Client: The target is a DUF4313 domain-containing protein.

Target sequence: MALLEVKTSYATYTDCTLRVGQYQMDGSIAVEIFSRREGPVARITVCLCDSALAENEAYVDTNNCPWVVDFLEAKGLAKSTGRTKRSGYCVYPSMKFDREKMAEFEGGC

Starting binder sequence: MDKELKKFFRELKKGLKKYPDLKSMRKAIEVGEEIEKEGKEVPSKKLLREALEYIEEILEYLENIDDPDLDFRFAFSRFRAILIAKIKQ

Predicted complex (target, then binder):
Amino acid sequence: MALLEVKTSYATYTDCTLRVGQYQMDGSIAVEIFSRREGPVARITVCLCDSALAENEAYVDTNNCPWVVDFLEAKGLAKSTGRTKRSGYCVYPSMKFDREKMAEFEGGC
Amino acid sequence: MDKELKKFFRELKKGLKKYPDLKSMRKAIEVGEEIEKEGKEVPSKKLLREALEYIEEILEYLENIDDPDLDFRFAFSRFRAILIAKIKQ
Repeated sequence: MALLEVKTSYATYTDCTLRVGQYQMDGSIAVEIFSRREGPVARITVCLCDSALAENEAYVDTNNCPWVVDFLEAKGLAKSTGRTKRSGYCVYPSMKFDREKMAEFEGGC
Repeated sequence: MDKELKKFFRELKKGLKKYPDLKSMRKAIEVGEEIEKEGKEVPSKKLLREALEYIEEILEYLENIDDPDLDFRFAFSRFRAILIAKIKQ
């Protein structure tokens, strides 16, 4: 299990792991980041109840995590699909996640 | 008061509805009211440290109960990071 360095808007964490789950509403993946020392860091996906998402595709929470697209692309964990969805006053991009690369960082809290 | 602190205040009020007997939640809300009343562009570090102390108590509580609301854990962890950053400025 490898550790991720995550630079958020407010802090840098050097000891992060991923937890991957699934939203019940639309079956899309739910991706959460935990620091081994600090605990929960961020849930980087958002469920917008879109049954048309492809396998391993999810909307990312750029509203609370403005760093997330750059982070995911830089680490090779996901690629932008070019699709977006509005929810309220926010527009969320979708990304296609690489589950094999993510597995390298999946672990306990 | 800045936009991130306003979000913090709203999350604490939601948290108090979910955990009405948690004194640290109520006390954190009171500190937020003092920060608003102070009206400074940069809140006093004393008030920021008081808020941080209560947020750490809230996170400890959530870490030790059965089936804690993960949305609150993520939100309050973010607010903890915000408070630490503002204290260092």

Consultant: Every structure described here, and every gain, loss or lack of change in binding, is a computational estimate rather than a measurement.

Client: The first mutant is I82->Y, in the binder's helix 4, where the isoleucine rests against target Y10. What happens?

Consultant: It is predicted to strengthen binding greatly, and this becomes the working design. Y82 still lies against target Y10, and binder R78 now touches that residue too. A broad aromatic ring probably fits the target's tyrosine better than a branched aliphatic side chain does.

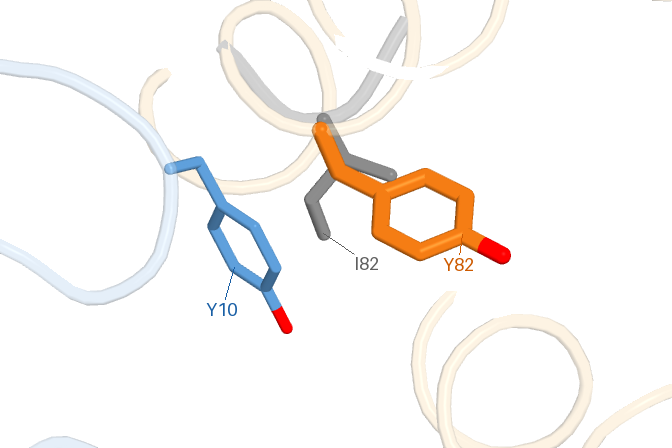
I82->Y beside target Y10, with the old side chain in gray, the new one in orange and the target in blue. Each close-up shows one of several predicted models, with close polar atoms joined by dashes; only those that persist from model to model count as bonds in the text.

Client: What about L70->G with R78->K, also in helix 4? L70 touches target F34, and R78 lies against target Y10 and N64.

Consultant: The pair is predicted to be very harmful. G70 only grazes target R43. K78 keeps the contact with target Y10 and hydrogen-bonds to the backbone of target N64, while binder S77 settles against target P40. Glycine removes a nonpolar side chain and may loosen the helix, but either substitution could be responsible.

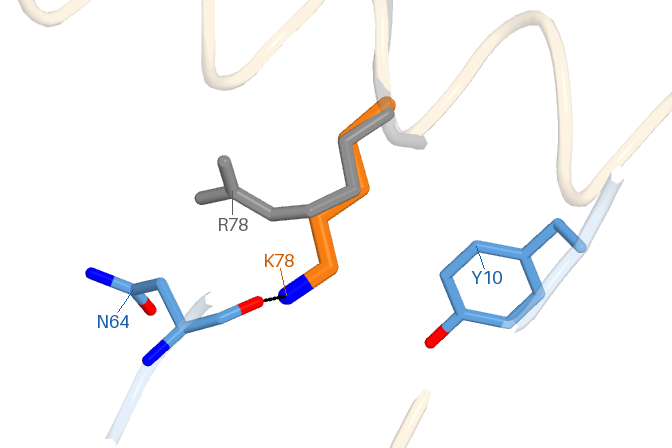
R78->K near target Y10 and N64.

Client: In the same helix, R73 leans on target P40, and S77 hydrogen-bonds to that proline's backbone. How does R73->M with S77->A fare?

Consultant: Together they are predicted to strengthen binding, so both join Y82 in the working design. M73 covers target F34 and P40, and A77 sits against the same proline. Elsewhere, binder E4, E63 and L70 pick up target Y10, P40 and R43 respectively, while binder R78 leaves target Y10. This nonpolar patch seems to suit nonpolar partners even at the cost of a hydrogen bond, though the credit cannot be divided.

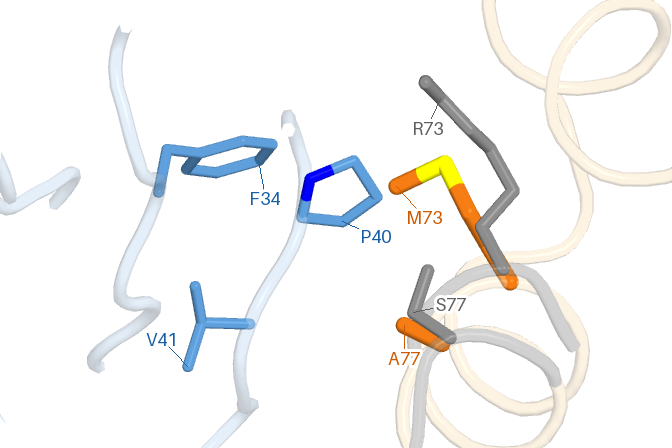
R73->M and S77->A with target F34, P40 and V41.

Client: Next is D71->E with F74->L, again in helix 4. D71 forms a salt bridge with target R43, and F74 nestles among target E32, F34, P40, V41, A42 and R43, mostly strand residues.

Consultant: This mutant is predicted to weaken binding severely. It has no reliable modelled placement on the target, so its contacts cannot be read. Leucine may fail to replace the flat ring, or the longer glutamate may misalign the salt bridge.

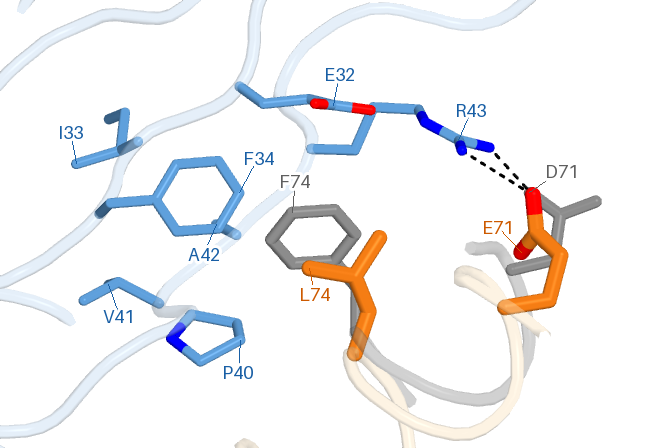
F74->L and D71->E with target E32 to F34 and P40 to R43.

Client: And A77->M with A85->Q? A77 touches target P40, while A85, further along helix 4, just brushes target Y10.

Consultant: That combination is predicted to be harmful. M77 stays on target P40, and Q85 meets target Y10 and hydrogen-bonds to the backbone of target S9. However, binder E63, L70 and M73 lose target P40, R43 and F34 respectively. The added bulk at either position may displace the binder.

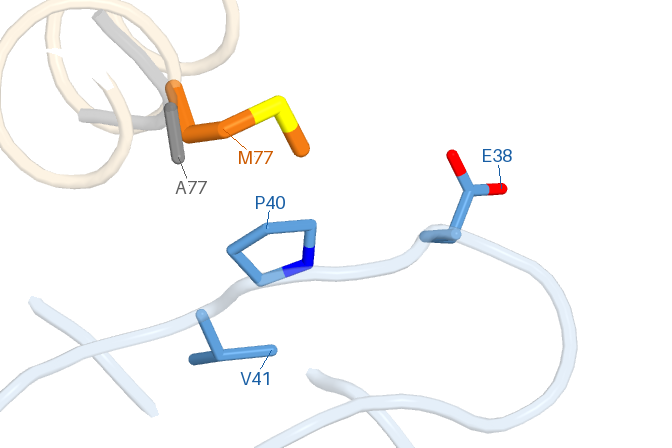
A77->M near target E38, P40 and V41.

Client: What if D71->Q comes with R78->Q? D71 pairs with target R43, and in the working design R78 both touches and hydrogen-bonds to target N64.

Consultant: Binding is predicted to weaken. Q71 hardly reaches target R43, and Q78 makes only glancing contact with target Y10, V41, A42, N64 and C65. Neutral glutamines preserve neither the salt bridge nor the hydrogen bond, and either loss could explain the result.

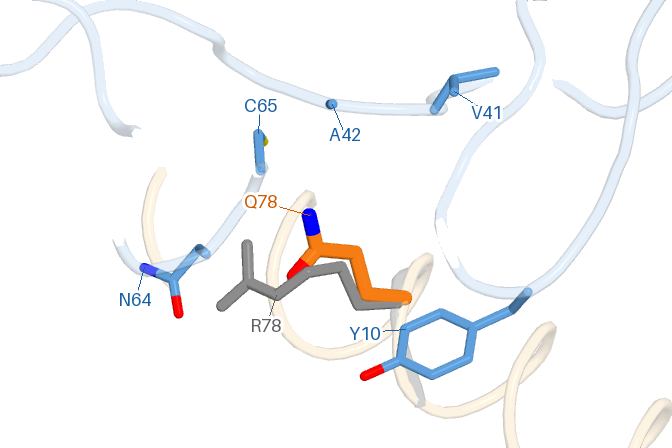
R78->Q among target Y10, V41, A42, N64 and C65.

Client: Binder E63 reaches target P40 from helix 3. What does E63->D do?

Consultant: It is predicted to be harmless, with no gain either, so the working design keeps E63. The shorter aspartate has no lasting contact with the target, which suggests that this touch on the proline contributes little.

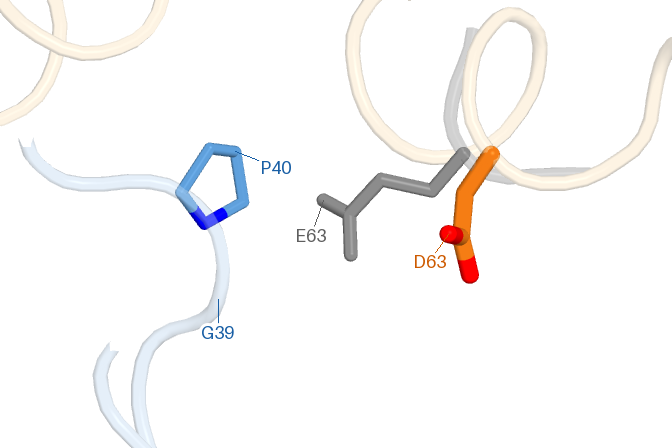
E63->D beside target G39 and P40.

Client: How about E63->L with M73->W? Both old residues touch target P40, and M73 also touches target F34.

Consultant: These substitutions are predicted to weaken binding. L63 makes no stable target contact, while W73 retains both of methionine's partners. Since D63 loses the proline without penalty, the bulky tryptophan is a plausible cause, but the contacts do not show why, and leucine may carry its own cost.

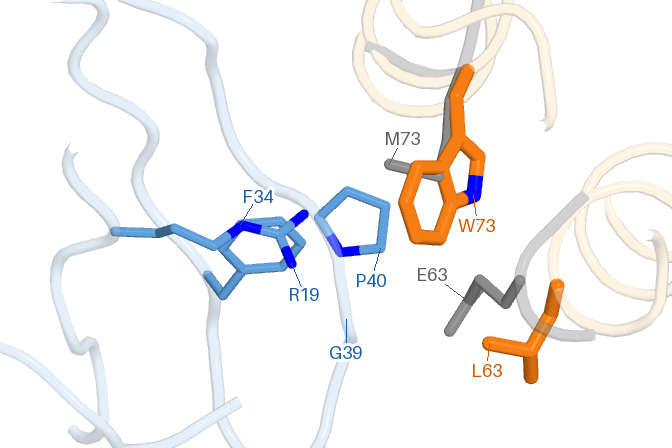
M73->W and E63->L with target R19, F34, G39 and P40.

Client: Now take F74->V alone. The phenylalanine spans target E32, F34 and the stretch from P40 to R43.

Consultant: On its own, this is predicted to be very harmful, and no dependable bound arrangement emerges. Valine is probably too small to cover that surface, and its branching suits a helix poorly. Loss of the ring could therefore also account for the earlier mutant containing leucine here.

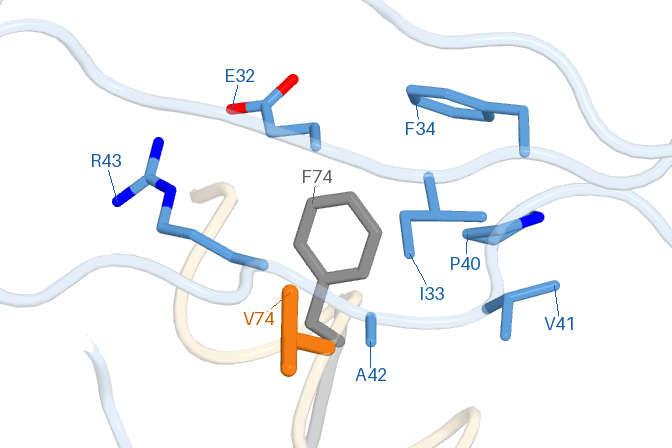
F74->V laid onto the working design's pose, with target E32 to F34 and P40 to R43.

Client: What of E4->D with R80->K? E4, in helix 1, touches and hydrogen-bonds to target Y10. R80, in helix 4, forms a salt bridge with target E38.

Consultant: Predicted binding stays about the same. D4 scarcely reaches target Y10, K80 keeps the salt bridge, and binder M73 slips off target F34. The hydrogen bond from helix 1 looks dispensable.

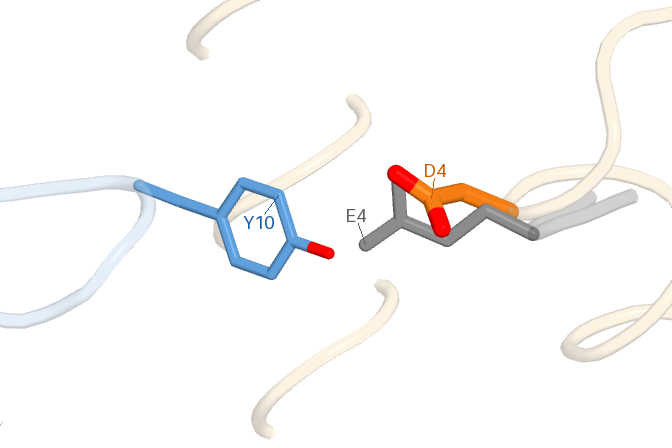
E4->D next to target Y10.

Client: Back at the ring lying on target E32, F34 and P40 to R43, what does F74->Y do?

Consultant: Tyrosine is predicted to be harmless, though no better. It adds a hydrogen bond to target E32 and keeps the old partners except target F34. Binder M73 also loses target F34, and binder A77 loses target P40. The ring seems to be what matters, with the new bond perhaps offsetting the lost packing.

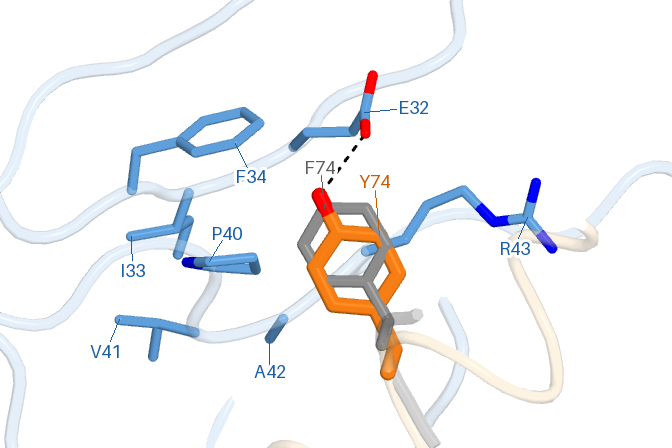
F74->Y amid target E32 to F34 and P40 to R43.

Client: Binder L70 now rests against target R43. Does L70->V matter?

Consultant: It is predicted to leave binding essentially unchanged. Valine touches the same arginine, so a smaller nonpolar side chain appears sufficient here.

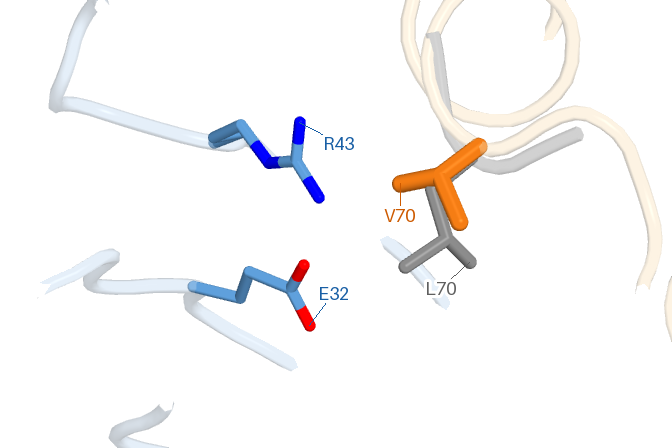
L70->V near target E32 and R43.

Client: And R80->K by itself, at the salt bridge with target E38?

Consultant: The predicted effect is neutral. Lysine maintains the bridge, as it does alongside D4, suggesting that either positive side chain serves this acidic loop residue.

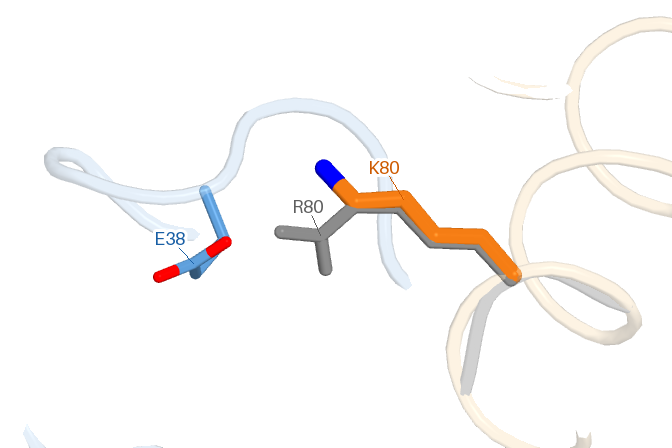
R80->K opposite target E38.

Client: Another mutant combines P43->A with F74->Y. Binder P43 is in a loop with no regular target contact, while F74 covers target E32, F34 and P40 to R43.

Consultant: The pair is predicted to be harmless, without improving anything. A43 does not engage the target, and Y74 again gains the hydrogen bond to target E32 while leaving target F34. Binder L70, M73 and A77 lose target R43, F34 and P40 respectively, losses that seem tolerable in this setting.

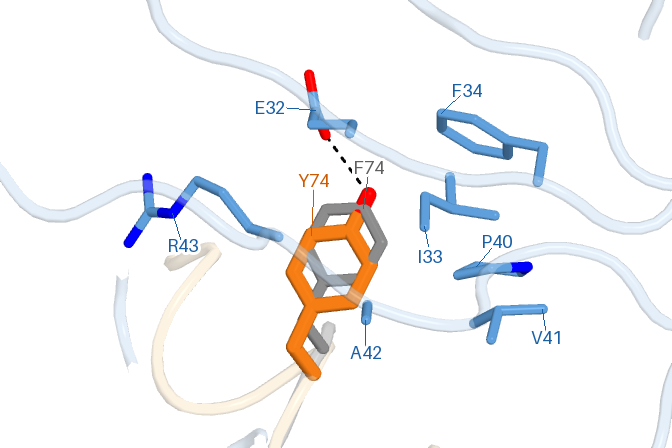
F74->Y in the double mutant, with target E32 to F34 and P40 to R43.

Client: What happens with E4->I and M73->I? E4 hydrogen-bonds to target Y10, and M73 lies across target F34 and P40.

Consultant: Little change in binding is predicted. I4 only skims target Y10, and I73 holds target P40 but not F34. Neither lost interaction appears essential.

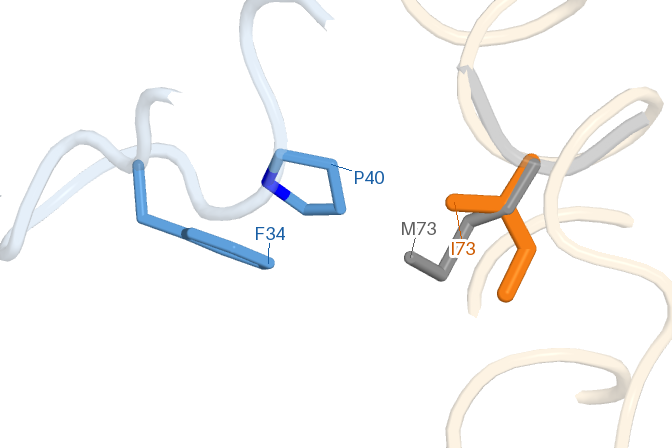
M73->I in the double mutant, beside target F34 and P40.

Client: And M73->I alone, starting from the same contacts with target F34 and P40?

Consultant: That too is predicted to be harmless. Isoleucine again touches only the proline, so a medium-sized nonpolar side chain against it is probably enough. The working design retains methionine.

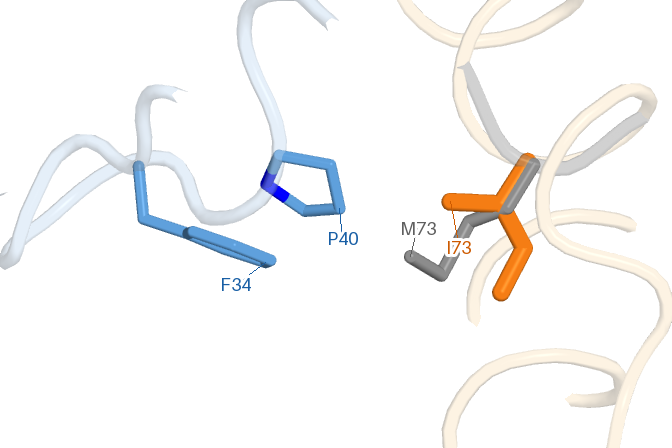
M73->I alone, beside target F34 and P40.

Client: Binder M25, in helix 2, has no consistent contact with the target. What about M25->V?

Consultant: Binding is predicted to remain much as it is. Valine also stays out of the interface, and the binder's fold apparently accommodates it.

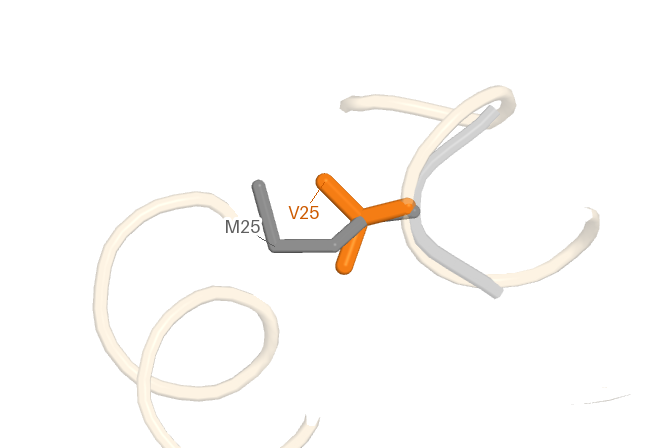
M25->V, with no target residue near enough to be drawn.

Client: Consider F74->Y with A81->E. F74 sits on target E32, F34 and P40 to R43, and A81, in helix 4, touches target Y10.

Consultant: This mutant is predicted to weaken binding. Y74 behaves as before, while E81 presses against target T8, Y10, A11 and Y13, hydrogen-bonding to target T8 and Y13 and to the backbone of the other two. Meanwhile binder E4, L70 and M73 lose target Y10, R43 and F34 respectively. Because F74->Y alone is neutral, A81->E is the likely cause. Burying a charge in a space that suits alanine may cost more than the hydrogen bonds repay.

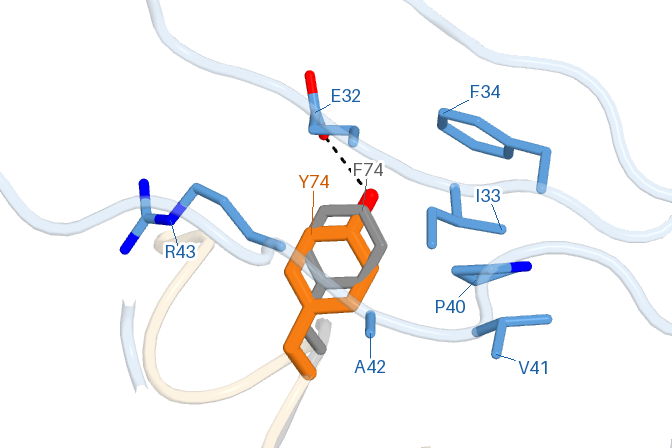
F74->Y in this mutant, with target E32 to F34 and P40 to R43.

Client: What does A77->I do, where alanine sits against target P40?

Consultant: It is predicted to be harmful. I77 reaches target P40 and V41, but binder E63 loses the proline, and binder M73 loses both target F34 and P40. The larger side chain probably wedges its neighbours away, which also fits the mutant with methionine here.

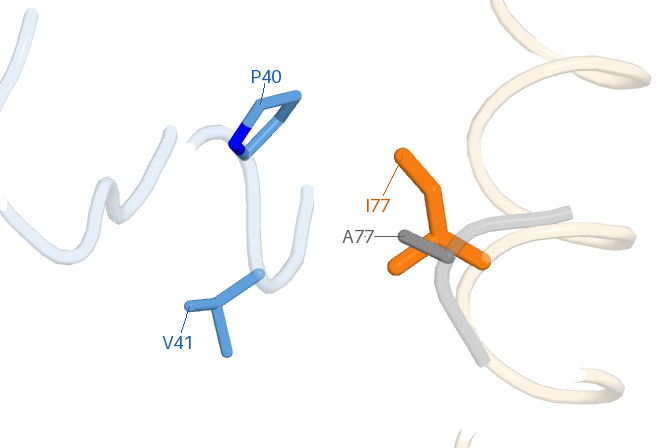
A77->I beside target P40 and V41.

Client: Which design comes out best overall?

Consultant: The working design carrying I82->Y, R73->M and S77->A. It is predicted to bind far more strongly than the start, and its interface is modelled with confidence.

Its sequence is: MDKELKKFFRELKKGLKKYPDLKSMRKAIEVGEEIEKEGKEVPSKKLLREALEYIEEILEYLENIDDPDLDFMFAFARFRAYLIAKIKQ

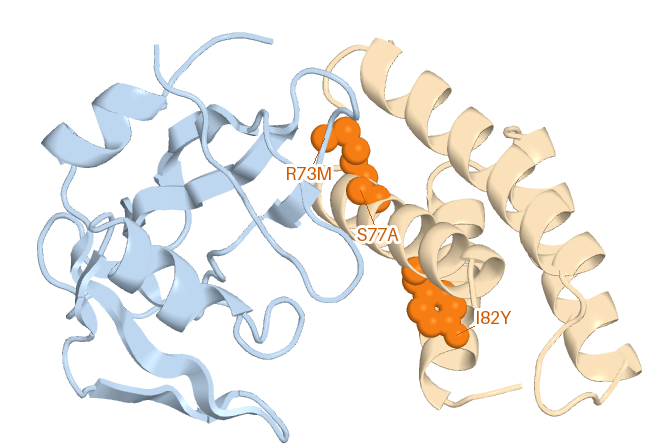
The whole final complex, with the target in pale blue, the binder in pale orange and the side chains that differ from the start as orange spheres.

Client: So what does this target want from a binder?

Consultant: The predictions favor an interface carried by helix 4, with aromatic rings at two positions. Binder position 74 wants phenylalanine or tyrosine over the target's strands, and position 82 does much better with tyrosine than isoleucine against target Y10. Around target P40, they favor a medium-sized nonpolar residue at binder position 73, methionine or isoleucine, together with a small alanine at 77.

They also support keeping binder D71 for target R43 and binder R78 for target N64, although neither is changed in isolation. Arginine or lysine at 80 serves target E38, and leucine or valine suits 70. Binder positions 4, 25 and 43 tolerate the substitutions tried, and 63 accepts aspartate.

The things to avoid are losing the ring at 74, adding bulk at 77 and placing glutamate at 81. Glycine at 70 and tryptophan at 73 are also suspect, on the weaker evidence of paired substitutions. Extra contacts at one position are no guarantee of stronger predicted binding, especially when other contacts are lost in exchange.